# Fitting a minibinder to a bacterial DUF309 protein

The surface this binder covers is built mostly from helices. Aromatic rings and acidic side chains line one part, a short turn leads into a helix that begins with a leucine and two serines, and a small nonpolar patch marks the end of another helix. It belongs to a bacterial DUF309 domain-containing protein.

The target sequence: MSEVEEHFRVGIELFNRGEFFEAHEEMEEAMNSLEDDTSDWDFYLGLLRAAVANHKLSQGLLSSARVHLRAALKFLAPYADRHRGLKLREFRSALSAELARIEALLAGSPAVISPPRIETAT

The starting minibinder, 91 residues long: MSRREQIEAIVEEAERNLDRYDRDRAGGVYSGLPELTRFQLQGLANDARAAIAEIREFLAKPSPSKLLLQAEVDGLKQVMAPLIAAAEANS

In silico complex, binder last:
């Protein structure tokens, strides 16, 4: 297992456990381990920003969470519906739903926010 | 100017704008705005101060993470933009 792949796997596990600060650290380490092929740079950056967003959300920082979620969706947008073993279509949809609930809270409407999960393809 | 000095300047300018926001709010500058708008402005200010604190914490480390630091600086700028616009609109 490559260094990139190890950090990626650990980052996904941490994200799904709600350990978002630690998840972003692993995504950064995956990015730091990339060599000549940087086609996945924005993929990992998008996951990193999603982790930062959920960390901000756990702190009650709704406006900051919104900024990072928008960035995550932007960086993830060009990748296929399945990418690097993730169900990325489903993950982007979950982030969009989370963003919509944050927008509702910021607009003064009630919303319940639960962290998204990153699903893998078997 | 070094990248560190650039980030410090961004943080200091944001903090000056937040200090102005606090004074203007206490002085009633925003009292005529809808309650939801005042709530949203205060939320932005709280988020901006949290981002400043995190950026300063990262900068105190000998080798701060460049990607997280850049994300936090980006987030601070975007949260500050509507606060600055509100100050200009109500000056």
């Amino acid at each position: 297992m490559s260094e990139v792949e190890e950090h990626f796997r650990v980052g996904i596990e941490l994200f799904n456990r709600g350990e978002f600060f630690e998840a972003h650290e692993e995504m950064e380490e995956a990015m730091n381990s990339l060599e000549d092929d940087t086609s996945d740079w924005d993929f990992y950056l998008g996951l990193l920003r999603a982790a930062v967003a959920n960390h901000k959300l756990s702190q009650g920082l709704l406006s900051s969470a919104r900024v990072h979620l928008r960035a995550a969706l932007k960086f993830l947008a060009p990748y296929a519906d399945r990418h690097r073993g993730l169900k990325l279509r489903e993950f982007r949809s979950a982030l969009s739903a989370e963003l919509a609930r944050i927008e509702a809270l910021l607009a003064g409407s009630p919303a319940v926010i639960s962290p998204p999960r990153i699903e893998t393809a078997t | 100017m070094s990248r560190r000095e650039q980030i410090e300047a961004i943080v200091e300018e944001a903090e000056r704008n937040l200090d102005r926001y606090d004074r203007d709010r206490a002085g009633g500058v925003y009292s005529g705005l809808p309650e939801l708008t005042r709530f949203q402005l205060q939320g932005l200010a709280n988020d901006a101060r949290a981002a400043i604190a995190e950026i300063r914490e990262f900068l105190a480390k000998p080798s701060p993470s460049k990607l997280l630091l850049q994300a936090e600086v980006d987030g601070l700028k975007q949260v500050m933009a509507p606060l600055i616009a509100a100050a200009e609109a109500n000056s």

All the structures and binding outcomes here come from computation, not measurement. Each variant is made from, and compared with, the reference: the best design so far, initially the starting one.

## 1. L68T and Q78L

Are L68T and Q78L together expected to enhance or reduce affinity? They are expected to reduce it, so the reference stays.

Both sit in binder helix 3. T68 keeps leucine's contact with target H24 and adds hydrogen bonds to H24 and E28, while L78 meets target V67 as glutamine does. Binder D47 trades a hydrogen bond to the target's L62 backbone for one to S64. These contacts do not readily explain the decline.

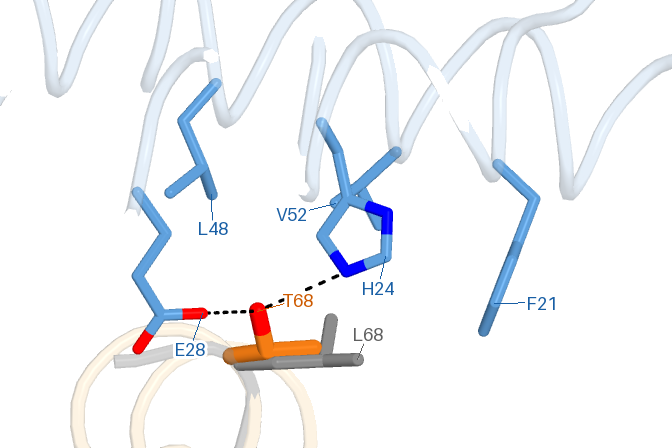
L68T near target F21, H24, E28 and V52, with the old side chain gray, the new one orange and target residues blue. The close-ups each come from a single predicted structure, whose polar contacts are dashed; the text goes by what most predictions agree on, which may be fewer bonds.

## 2. L44Y and G75T

How do L44Y and G75T change affinity for the target? They probably lower it, and neither is kept.

In helix 2, Y44 rests against target S63, which leucine only grazes. In helix 3, T75 meets target S64, whereas glycine lies close to V67 and H68. Elsewhere, binder D74 loses its salt bridge to target R49, and binder L67 its backbone hydrogen bond to target E28. The added bulk may disturb how helix 3 sits.

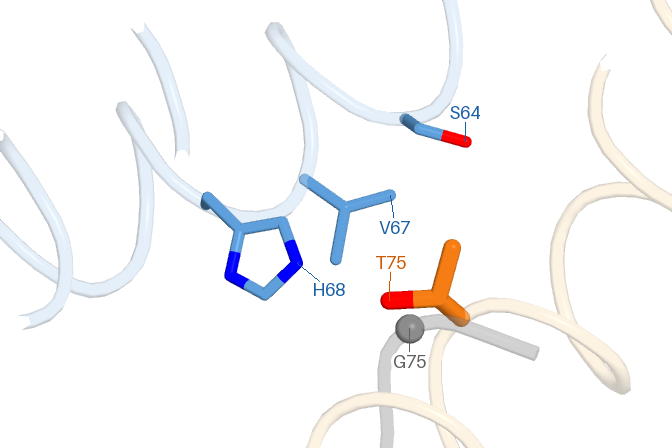
G75T beside target S64, V67 and H68.

## 3. D47V and S65Y

Does the D47V and S65Y variant bind less well than the reference? Yes, far less well by prediction, and it is dropped.

In the reference, D47 in helix 2 hydrogen-bonds to the backbone of target L62, S63 and S64, and the binder's loop residue S65 bonds to target E28. The variant cannot be placed reliably. Aspartate suits the exposed backbone NH groups at the start of a helix, and valine's side chain cannot bond to them. That is a plausible cause, although S65Y may contribute.

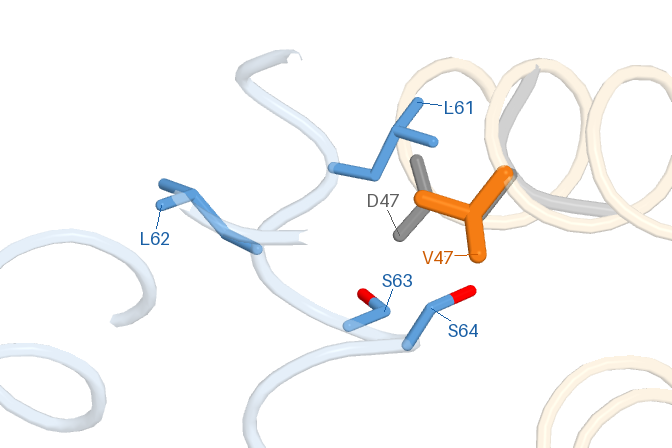
D47V laid onto the earlier design's pose, beside target L61, L62, S63 and S64.

## 4. L36N and L44N

For binding, is the L36N and L44N variant an upgrade or a downgrade? It is a predicted downgrade, so both helix 2 leucines remain.

N36 still touches target A107, and N44 turns a glancing contact with target S63 into a hydrogen bond. A polar amide gives up water when it is buried, and the new bond may not repay that cost.

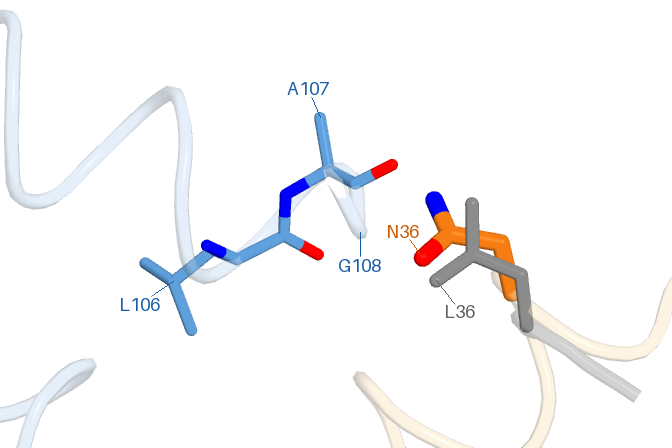
L36N next to target L106, A107 and G108.

## 5. A51L and Q78E

Suppose A51L and Q78E are introduced: what happens to binding? It probably weakens sharply, and the reference stands.

Binder A51, in helix 2, has no steady target contact, but L51 meets target S64 and V67. Position 78 leaves target V67 for a salt bridge with R49. The whole binder shifts, losing contacts with target L61, L106 and A107, while its D47 pairs with target R66 and R70. Either the bulk or the charge could drive this rearrangement.

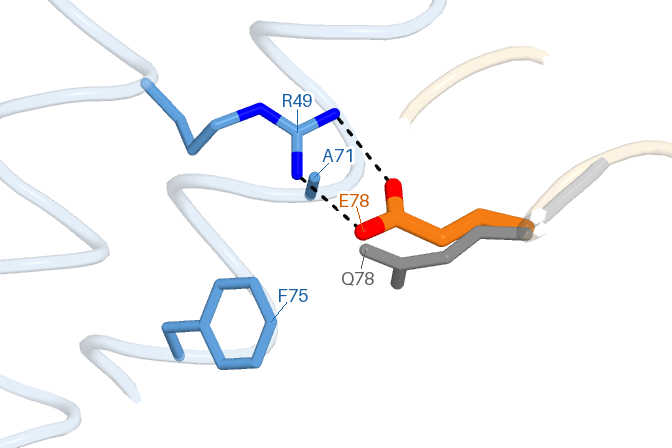
Q78E with target R49, A71 and F75, the old binder laid onto the new pose.

## 6. L36F and D74W

Is the L36F and D74W variant a poorer binder than the reference? No, it is predicted to be a better one, and it becomes the reference.

Where L36 touches target A107, F36 spans L106, A107 and G108. In helix 3, position 74 exchanges its salt bridge with target R49 for tryptophan contacts with target V67, H68 and A71. The bridge from binder E54 to target K56 also disappears. Broader nonpolar burial seems to outweigh the lost charge pairs, though the two rings' shares cannot be separated.

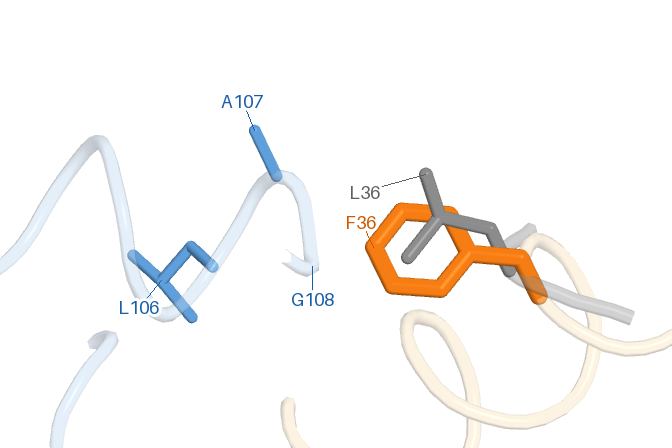
L36F alongside target L106, A107 and G108.

## 7. F36N and A50L

Are F36N and A50L expected to enhance or reduce affinity? They are expected to reduce it greatly, and both are discarded.

N36 only brushes the target patch from L106 to G108 that phenylalanine covers. L50, also in helix 2, touches target L61 as alanine does. Binder E54 gains polar contacts with target K56 and Q59, but binder V79 loses target S63. As in variant 4, asparagine looks poorly matched to a nonpolar patch, although crowding at position 50 is also possible.

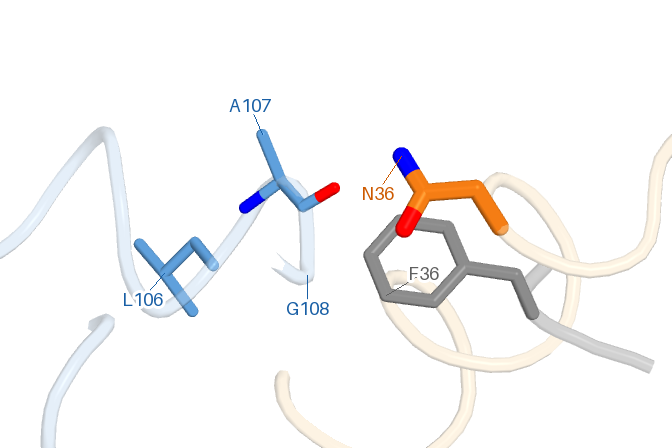
F36N near target L106, A107 and G108.

## 8. D47N and L68T

How do D47N and L68T change affinity? They probably lower it a great deal, leaving the reference in place.

No dependable bound arrangement emerges to compare with D47's hold on the target backbone from L62 to S64, or L68's contact with target H24. Asparagine has roughly aspartate's shape without its charge, which hints that the carboxylate matters. However, L68T also appears in the unfavorable variant 1 and may share the blame.

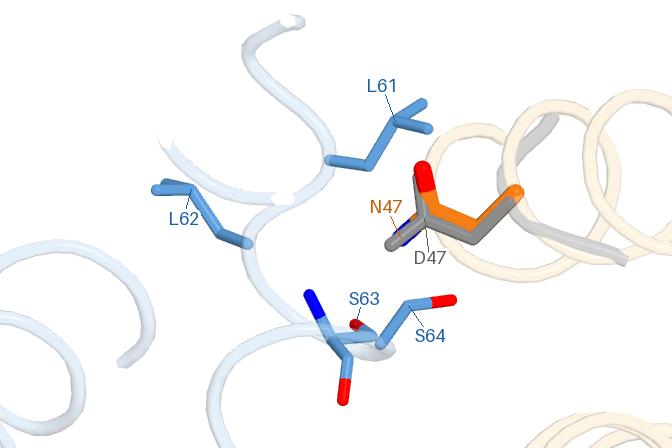
D47N laid onto the earlier design's pose, with target L61, L62, S63 and S64.

## 9. L68I and E72D

Does the L68I and E72D variant bind less well than the reference? Yes, its computed binding is much poorer, and it is set aside.

In the reference's helix 3, L68 touches target H24 and E72 forms a salt bridge with target K56. The variant's placement is too uncertain to assign contacts. Both replacements look conservative, but isoleucine branches closer to the backbone, and the shorter aspartate may fail to reach the lysine.

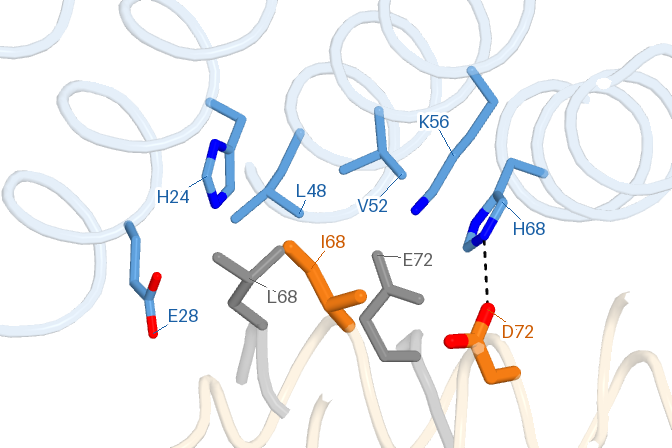
L68I and E72D with target H24, E28, V52 and K56.

## 10. L68Y and W74P

Is the L68Y and W74P variant an upgrade or a downgrade for binding? It is a large predicted downgrade, and neither replacement is kept.

Y68 extends leucine's contact with target H24 to F21 and V52. P74, however, gives up tryptophan's contacts with target V67, H68 and A71. Proline also lacks the backbone NH that a helix relies on, making it the likelier culprit.

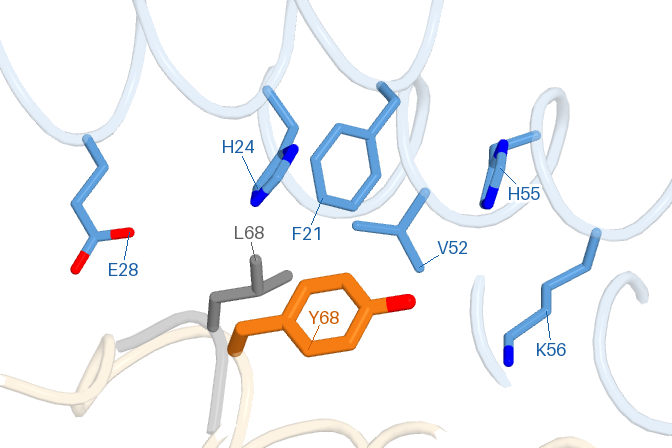
L68Y among target F21, H24, V52 and H55.

## 11. L68W and V79L

Suppose the binder receives L68W and V79L: what happens to binding? It likely improves, and this variant becomes the reference.

W68 keeps the contact with target H24 and adds F21, V52 and H55, a largely aromatic group that suits a broad, flat ring. L79, further along helix 3, touches target S63 as valine does, while binder F36 slips off target G108. The contacts point toward tryptophan as the source of the gain, but it is not tested alone.

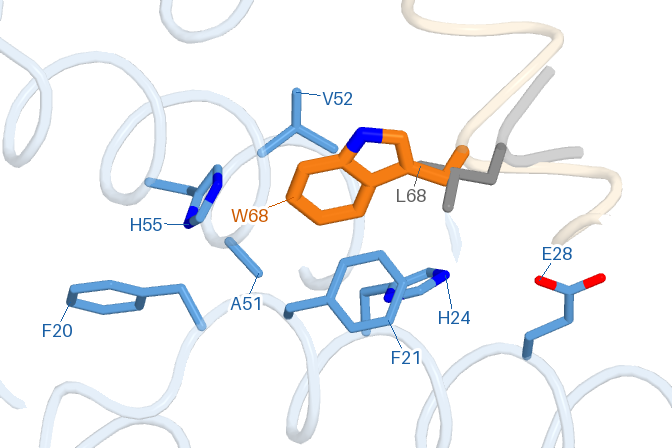
L68W among target F21, H24, V52 and H55.

## 12. S65N and L67S

Is the S65N and L67S variant a poorer binder than the reference? Yes, it is predicted to be poorer, and it goes no further.

Binder S65 only skims target F21, H24 and E25 in this reference, whereas N65 hydrogen-bonds to E28. Early in helix 3, S67 keeps leucine's backbone bond to target E28 but loses M31 and L48. The missing hydrophobic contact probably costs more than the added bond returns.

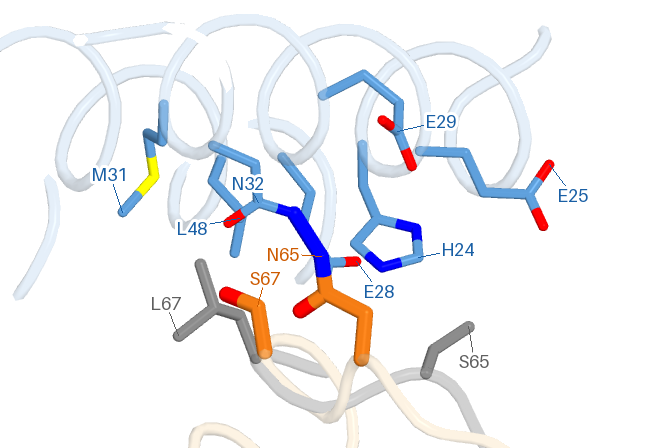
L67S and S65N near target H24, E28, M31 and L48.

## 13. F36M and G75S

Are F36M and G75S expected to enhance or reduce affinity? They are expected to do neither, so the reference is retained.

M36 lies against target A107 and G108 instead of L106 and A107, suggesting that a flexible nonpolar chain can stand in for the ring. S75 hydrogen-bonds to target H68, which glycine hardly reaches, but binder W74 loses its contact with that histidine. The gains and losses may cancel.

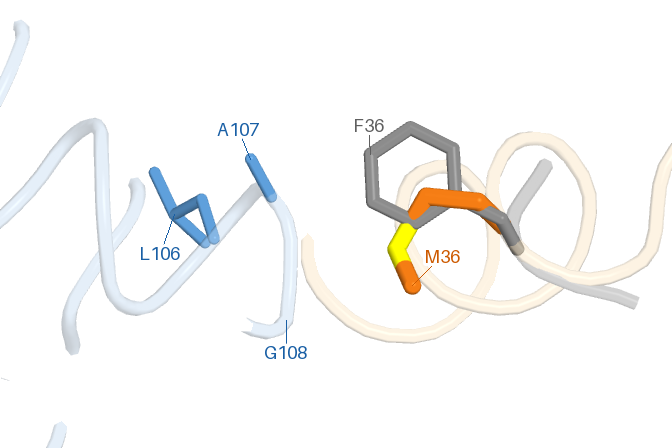
F36M beside target L106, A107 and G108.

## 14. F58Q and W68Y

How do F58Q and W68Y change affinity? They probably leave it about the same, and the reference holds.

In helix 2, Q58 loses phenylalanine's contact with target F21. Y68 retains target F21, H24 and V52 but not H55, and the backbones of binder Y68 and K66 gain hydrogen bonds to target E28. Tyrosine thus seems acceptable here, which strengthens the case against proline in variant 10.

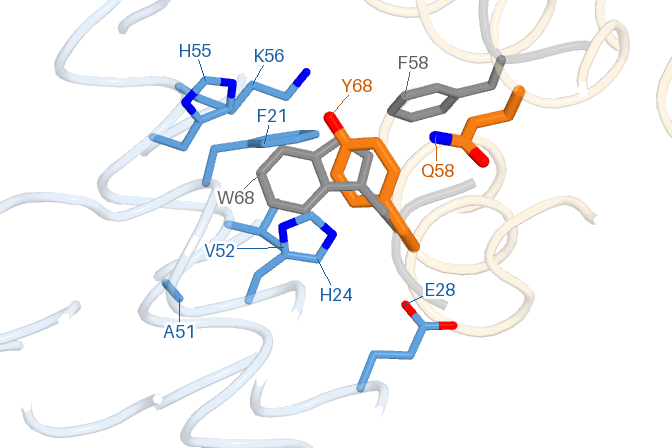
W68Y and F58Q with target F21, H24, E28, V52 and H55.

## 15. Q40F and G43A

Does the Q40F and G43A variant bind less well than the reference? No, it is predicted to bind about as well, though it is not adopted.

Both sit in helix 2. Q40 grazes target L106, while F40 finds no lasting partner. A43 lightly touches target S63, as glycine does, and also L106. Binder F36 loses target L106 and A107, but binder F39 picks up L106, perhaps compensating.

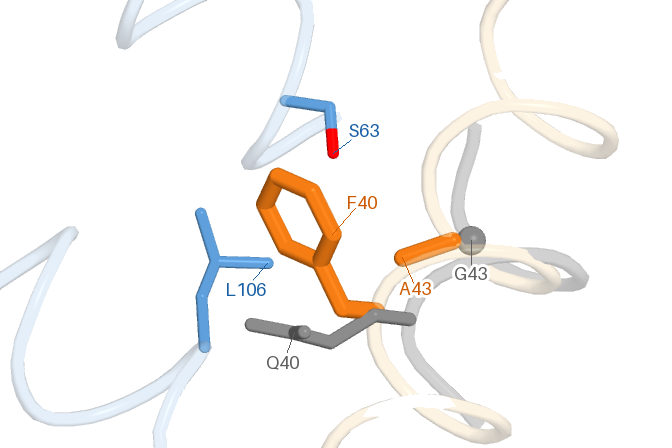
Q40F and G43A near target S63 and L106.

## 16. F58M and L79I

For binding, is the F58M and L79I variant an upgrade or a downgrade? Neither: it is a predicted sideways move, and the reference is unchanged.

M58 lacks phenylalanine's contact with target F21, and position 79 moves from target S63 to S64. Together with variant 14, this suggests that the ring at position 58 is dispensable.

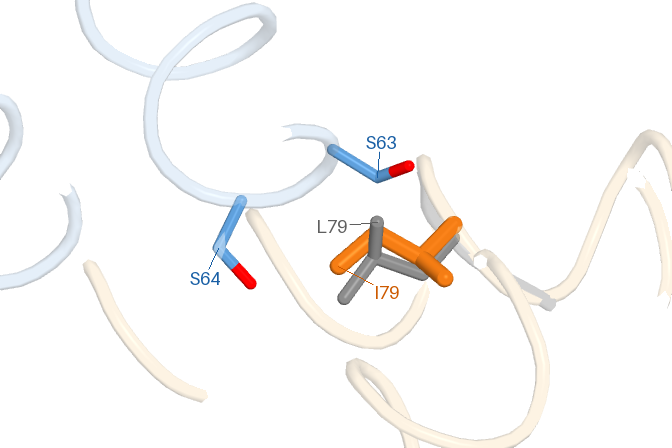
L79I beside target S63 and S64.

## What this target wants from a binder

The best design overall is variant 11, which carries L36F, L68W, D74W and V79L. It is predicted to bind far better than the start, with a confidently modelled interface.

Its sequence: MSRREQIEAIVEEAERNLDRYDRDRAGGVYSGLPEFTRFQLQGLANDARAAIAEIREFLAKPSPSKLWLQAEVWGLKQLMAPLIAAAEANS

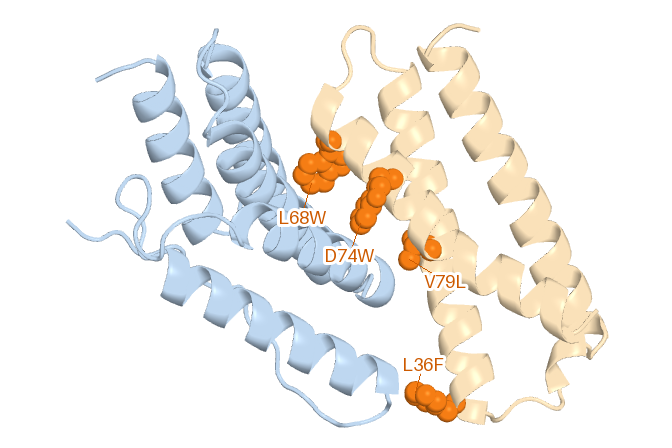
The final complex, with the target pale blue, the binder pale orange and side chains that differ from the start as orange spheres.

The predictions favor aspartate at binder position 47, bonded to the target backbone from L62 to S64, with large nonpolar side chains elsewhere on the interface. These include tryptophan or tyrosine at 68 against target F21, H24 and V52, tryptophan at 74 against target V67, H68 and A71, and phenylalanine or methionine at 36 near target A107. They also favor keeping binder L67 against target M31 and L48, and binder E72 paired with target K56. Binder positions 40, 58 and 79 appear more forgiving.

The predictions argue against asparagine at binder position 36, serine at 67, proline at 74, loss of the charge at 47 and possibly extra bulk at 50 or 51. Because the replacements come in pairs, each preference is an inference. Across the series, extra hydrogen bonds often bring no predicted benefit, while both predicted gains come with aromatic rings covering more of the target.